A proline in an exposed loop marks the site on this target, a putative HTH-type transcriptional regulator from Brochothrix, or possibly one domain of it. The binder is a 67-residue minibinder. All structures and binding outcomes here are computed rather than measured.

Target: MKLTIWKTTYRLLTEQKTPFSKLSIRAICEACAIHHTSFYYHFNDKFDLFNFGIQQLLADYERLSIQTKFTSPFSVSNTFFKNSDLQLLITAQTHDPLAPSLITRYAEKQLVTEAFLYLENKTISVPQQLLAQQLVRTIFTISDWSQTQAHISDTELDVLYQELTANLFI

Starting binder: VDFPRARRILEQLIEYAREAEEEDDDDDDDGGGLFSRDFQENLNYFFYLYFGDDQELRQAFLEYLQQ

Here is the predicted structure of the unmutated complex.
Amino acid sequence: MKLTIWKTTYRLLTEQKTPFSKLSIRAICEACAIHHTSFYYHFNDKFDLFNFGIQQLLADYERLSIQTKFTSPFSVSNTFFKNSDLQLLITAQTHDPLAPSLITRYAEKQLVTEAFLYLENKTISVPQQLLAQQLVRTIFTISDWSQTQAHISDTELDVLYQELTANLFI
Amino acid sequence: VDFPRARRILEQLIEYAREAEEEDDDDDDDGGGLFSRDFQENLNYFFYLYFGDDQELRQAFLEYLQQ
């Protein structure tokens, strides 16, 4: 049932391009042909539903090798997310006041969790959670910087990440 | 947090709430508008996303809005 509600909601967000912040639980229930009590049995609110949906869209990305994600983060992300269902959602919701930040916050928290796991088998001299956060911040710093640069390949961005993080390991 | 950007986002949420008020013929959920459950949930998540639990930053933003 959760997945059915999400798939219907996903179509409202992407095909009809209804802004997430404007989408009511009533409208979701009408589109699913369910009573509101059925919705609340599965989800606390529409934000709980949206987080569930982002988790579903990122499931295959989360199955990718953690080693590869923190060795070549830009090549992995571009290859995976090009023409993805998540990219379609991001594009359709670009102008919504909340959805872009909800997606980014979920993805960032997941990436820090994976970075922590990546570091479990590494020899490091600083607290593991701090280093996990630093790896993720390095990725975002390079990503933000690259938006003002012309024609930098994903492979070149991976090299910059590797250079900036090389001295963090023993 | 960029206060001017946060203000523009808040204003868009308010606009959506007013538009929903005009479209809602069933008011079991308080209907649309700024007192609706939908708007209050949007508002709670807006503050969570941009200000977290930082009460000093929230207060500074509220003072900014009064200007």

The binder's first helix lies against that proline, target P97, while its second reaches target Y40, F47 and R105. Each design makes substitutions in the current lead, initially the starting binder.

## Design 1

Problem. Binder E41 sits near the like-charged target D45, Y45 packs on target F47, and Y50 hydrogen-bonds to target S101. How do E41->R, Y45->F and Y50->R affect recognition?

Solution. Predicted recognition suffers. R41 packs on target D45 and F47, F45 meets target F47 and L102, and R50 has no steady partner. Binder D26 gains a salt bridge to target R26. No single substitution can be blamed.

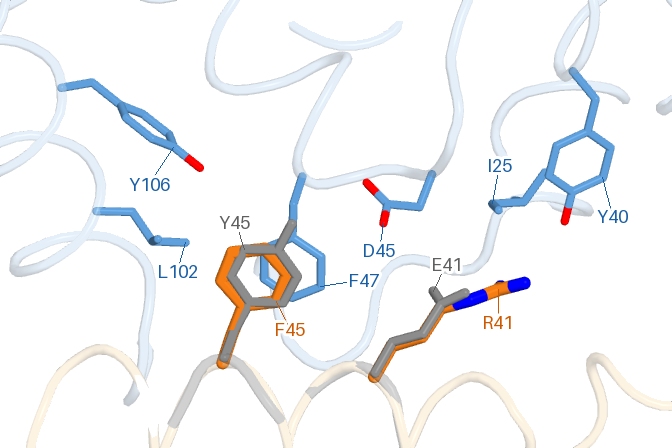
E41->R and Y45->F near target D45, F47 and L102, with old side chains gray, new ones orange and target residues blue. Dashes in these pictures mark polar contacts in a single prediction; the text counts only contacts that most of the models share.

## Design 2

Problem. Binder Q12 hydrogen-bonds to the target H95 backbone and touches P97, L13 packs on target P97 and L98, and R37 rests on target Y40. With Q12->M, L13->V and R37->K, is binding kept, gained or lost?

Solution. Much is likely to be lost, and the binder cannot be placed reliably. Methionine cannot replace glutamine's hydrogen bond and valine is shorter than leucine, but their effects are not separated.

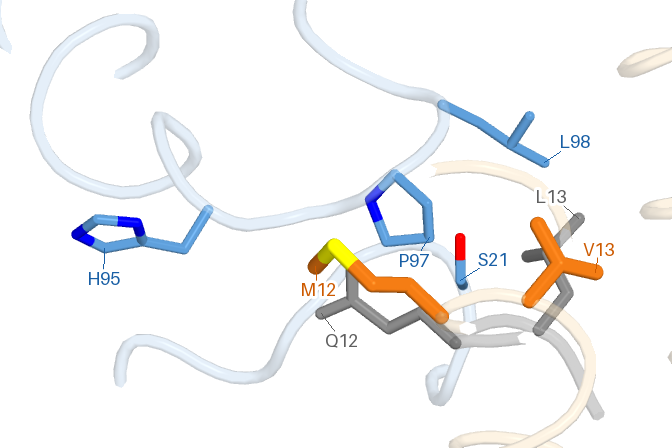
L13->V and Q12->M near target H95, P97 and L98.

## Design 3

Problem. Binder D26, in a loop, has no steady target contact. Which binds more strongly, D26->P or the current lead?

Solution. Neither; they look equivalent in prediction. Proline also finds no partner, which may explain the tolerance.

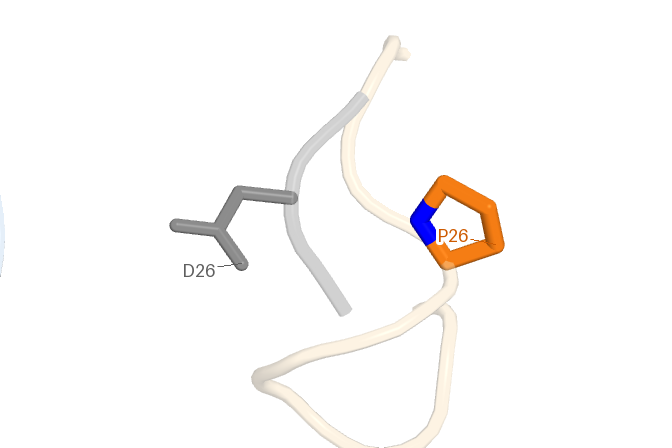
D26->P, with the old binder overlaid on the new pose and no target residue nearby.

## Design 4

Problem. Binder I9, in helix 1, packs on target P97. Is I9->K beneficial, detrimental or neutral?

Solution. It is predicted to be beneficial and becomes the current lead. K9 still packs on P97, while binder Y50 loses its hydrogen bond to target S101. Lysine may offer its hydrocarbon stem to the proline and its charge to water, but the contacts do not explain the gain.

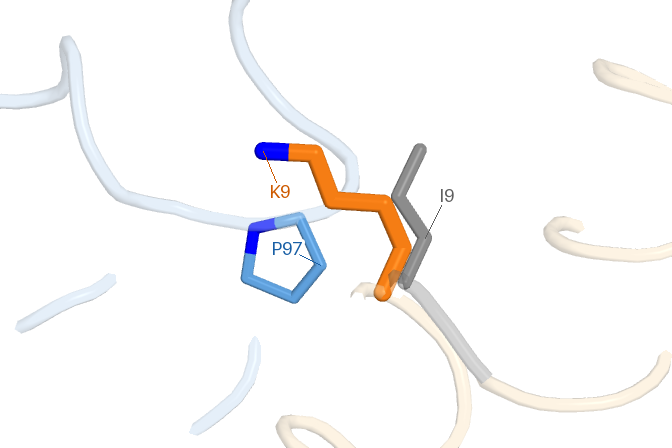
I9->K beside target P97.

## Design 5

Problem. Binder L13 covers target P97 and L98, E41 neighbours target D45, and Y45 meets target F47. What do L13->A, E41->F and Y45->H do to recognition?

Solution. Modelled recognition suffers badly, and no dependable pose emerges. Shrinking both L13 and Y45 plausibly removes hydrophobic packing, though the substitutions are judged only together.

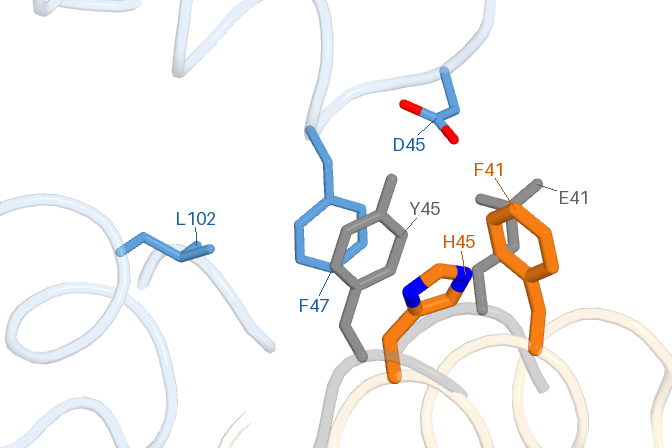
Y45->H and E41->F, overlaid on the earlier pose, near target D45, F47 and L102.

## Design 6

Problem. Binder E63, in helix 3, makes no lasting target contact. Should E63->D keep, gain or lose binding?

Solution. It is likely to keep it. The shorter acid preserves the charge and also stays clear of the target.

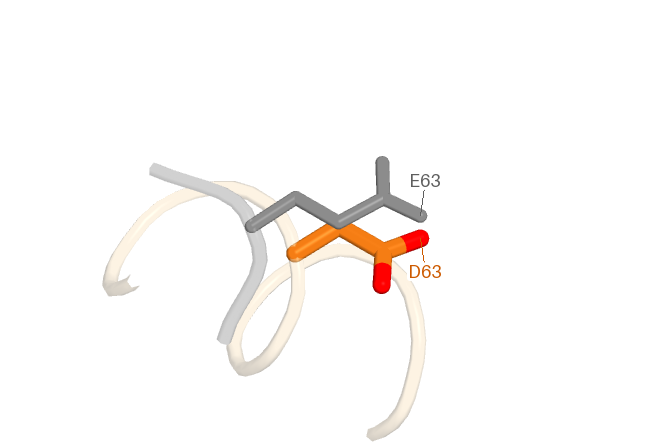
E63->D, with no target residue nearby.

## Design 7

Problem. Binder Y50, in helix 2, now only grazes target P97 and S101. How does Y50->N rank against the current lead?

Solution. The variant is predicted to bind more strongly and takes the lead. N50 has no steady contact, so no new bond explains this. Perhaps a small polar group fits this edge better than an underused ring.

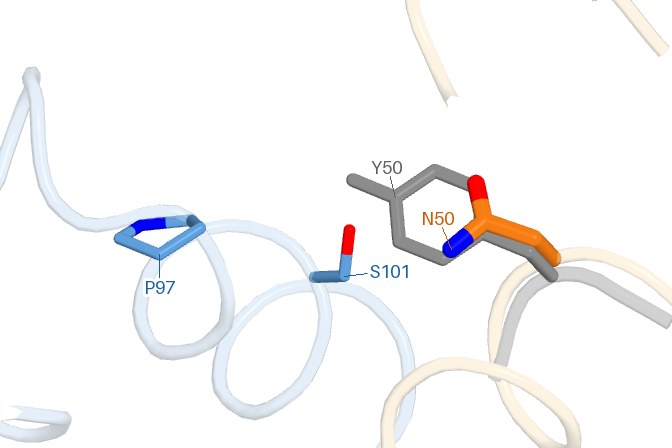
Y50->N near target P97 and S101.

## Design 8

Problem. Binder K9 and Q12 pack on target P97, Q12 also bonds to the target H95 backbone, and E41 lies near target D45. Which label fits K9->R, Q12->K and E41->Y: beneficial, detrimental or neutral?

Solution. Strongly detrimental, by prediction. R9 and K12 still touch P97, and Y41 packs on target D45 and F47, but the H95 hydrogen bond disappears. That loss is a plausible contributor, not an isolated cause.

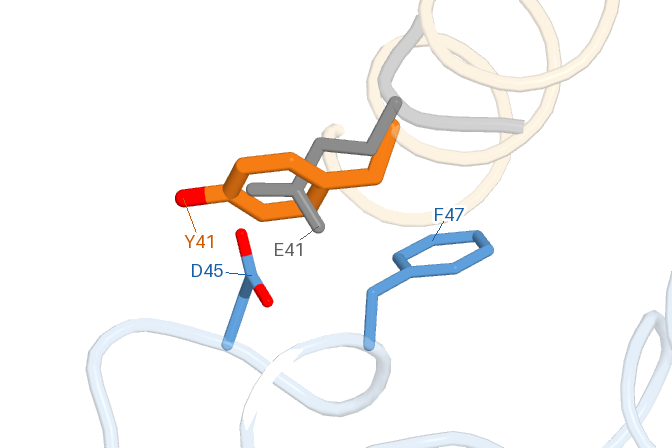
E41->Y beside target D45 and F47.

## Design 9

Problem. Binder D24, in the acidic loop, has no steady partner. How does D24->E affect recognition?

Solution. Computed recognition is essentially unchanged. The longer E24 forms a salt bridge with target R26, but an exposed pair on a flexible loop may be worth little.

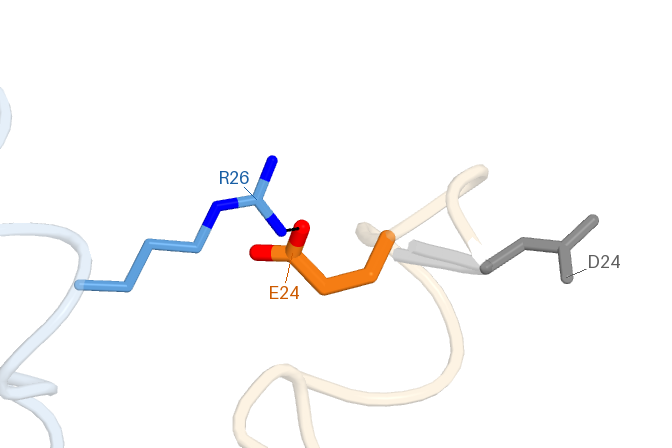
D24->E beside target R26.

## Design 10

Problem. Binder Y16, in helix 1, packs on target P19, S21, K22 and P97. Does Y16->R keep, gain or lose binding?

Solution. A large loss is expected, with no trustworthy pose. Arginine probably cannot replace the ring's packing, and it would bring positive charge near target K22.

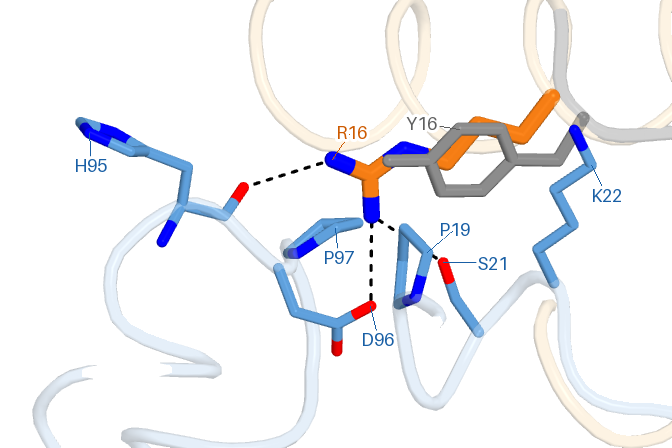
Y16->R among target P19, S21, K22 and P97.

## Design 11

Problem. With binder Y16 spanning that same patch, which binds more strongly, Y16->L or the current lead?

Solution. The current lead does, in the model. L16 retains target P19, K22 and P97 but misses S21, and binder E23 gains a salt bridge to K22. Leucine seems to supply only part of the ring's coverage.

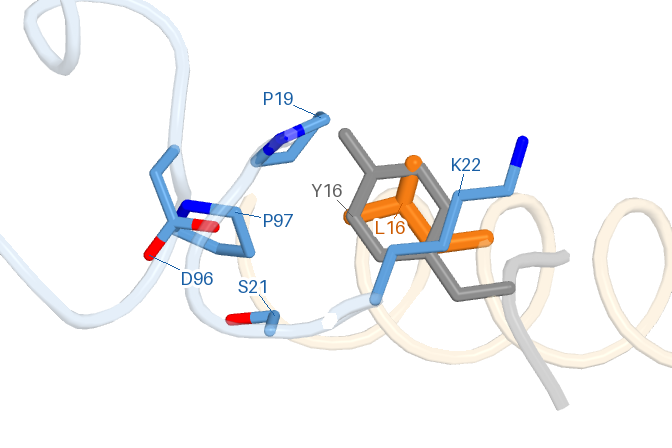
Y16->L among target P19, S21, K22 and P97.

## Design 12

Problem. Binder Y16 rests on target K22 as well as the prolines. Is Y16->D beneficial, detrimental or neutral?

Solution. It is predicted to be severely detrimental. D16 touches only K22. Since both charges fare worse than leucine, the position appears to need broad nonpolar surface.

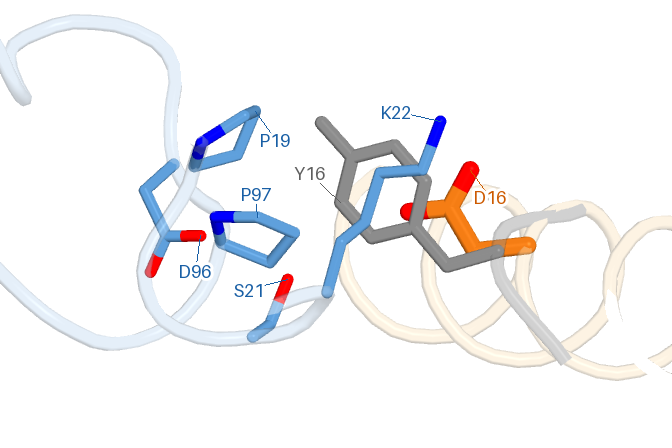
Y16->D among target P19, S21, K22 and P97.

## Design 13

Problem. Binder E41, in helix 2, sits close to the acidic target D45. What does E41->F alone do to recognition?

Solution. Predicted recognition suffers. F41 packs on target D45 and F47, while binder Q12 loses its bond to the target H95 backbone. The ring may shift the binder, outweighing any relief of charge repulsion.

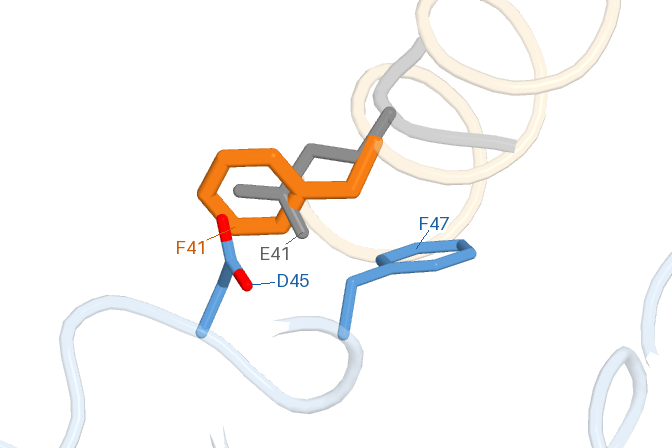
E41->F beside target D45 and F47.

## Design 14

Problem. Binder Y45, in helix 2, packs on target F47 and L102. Will Y45->L keep, gain or lose binding?

Solution. It is likely to lose a great deal. L45 has the same partners, so the contacts alone do not explain why. A flat ring may fill this space more closely.

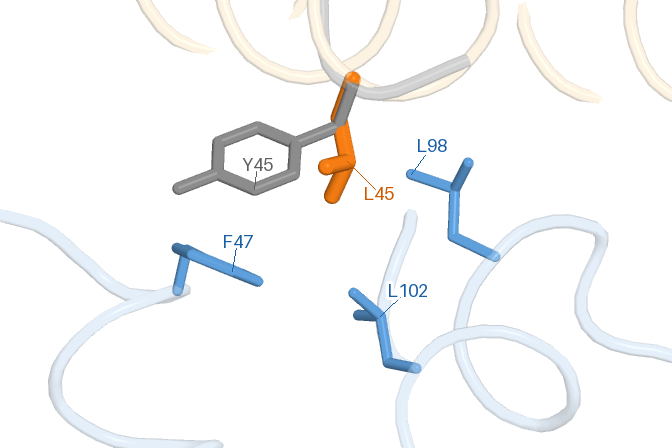
Y45->L near target F47, L98 and L102.

## Design 15

Problem. Binder D2, near the N-terminus, has no steady target contact. How does D2->N rank against the current lead?

Solution. Their predicted binding is equivalent. N2 is also off the interface, where losing a charge seems to matter little.

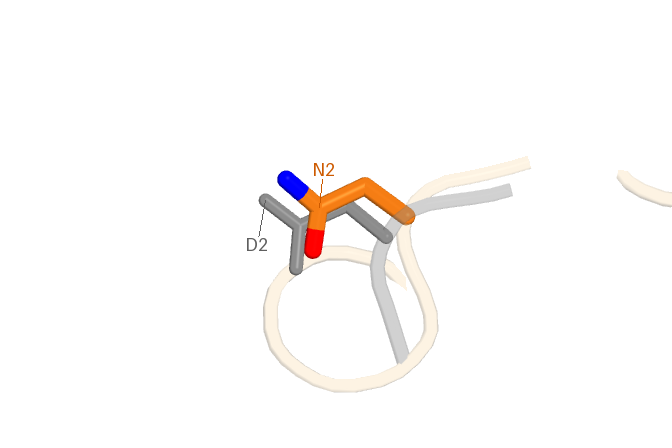
D2->N, with no target residue nearby.

## Design 16

Problem. Binder L13 packs on target P97 and L98, while N44 and Q66 lack steady partners. Are L13->I, N44->R and Q66->A together beneficial, detrimental or neutral?

Solution. Neutral, by prediction. I13 keeps both partners, R44 just brushes target D45, and A66 stays away. A similarly sized hydrophobe seems acceptable at binder position 13.

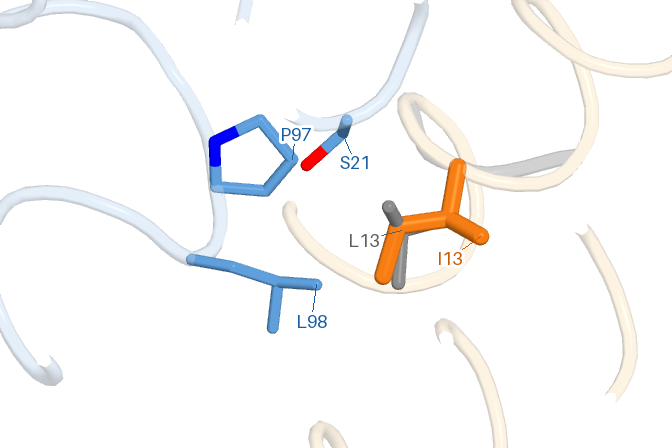
L13->I near target S21, P97 and L98.

## Design 17

Problem. Binder D38, in helix 2, lightly touches target S24, while D26 and N44 have no steady contacts. How do D26->E, D38->N and N44->R affect recognition?

Solution. Predicted recognition improves, and this becomes the current lead. E26 packs against target R26 and forms a salt bridge with it, and R44 pairs with target D45. N38 packs on target S24 and hydrogen-bonds to target K46 and the S21 backbone. An amide can both donate and accept hydrogen bonds, which may suit this spot, but the credit belongs to the set.

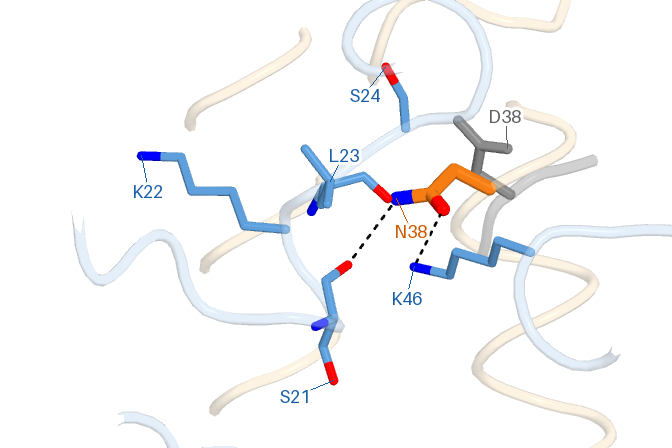
D38->N near target S21, S24 and K46.

## Design 18

Problem. Binder D24 now grazes target R26. In this setting, does D24->E keep, gain or lose binding?

Solution. It is likely to keep it. E24 forms a salt bridge with R26 and binder D30 bonds to R26's backbone, but binder E26 stops packing there. The loop may simply be trading contacts.

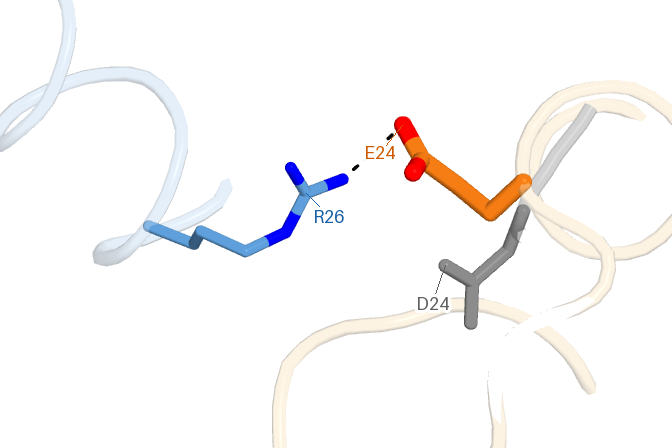
D24->E beside target R26.

## What the target wants

Design 17 is the best overall, carrying I9->K, Y50->N, D26->E, D38->N and N44->R. It is predicted to bind far better than the start, with a confidently modelled interface.

Final binder: VDFPRARRKLEQLIEYAREAEEEDDEDDDDGGGLFSRNFQENLRYFFYLNFGDDQELRQAFLEYLQQ

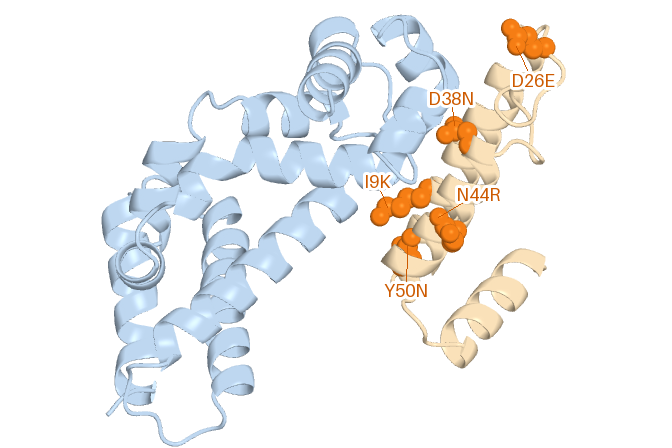
The final complex, with the target pale blue, the binder pale orange and changed side chains as orange spheres.

Around target P97, the predictions favor tyrosine at binder position 16, leucine or isoleucine at 13, and lysine at 9. Glutamine at 12 supplies a hydrogen bond to the target H95 backbone, though it is never varied alone. Against target F47, they favor tyrosine at binder position 45, and at the edge near target S101, asparagine over tyrosine at 50.

Polar contacts complete the modelled interface. Binder E26, N38 and R44, favored as a group, meet target R26, S21 and K46, and D45 respectively. Binder E19 pairs with target K22, and N42 bonds to target S21 and K46.

The predictions disfavor charge or leucine at binder position 16, leucine at 45, and phenylalanine at 41, where glutamate fares better despite its acidic neighbour. An extra salt bridge from binder position 24 to target R26 brings no predicted gain.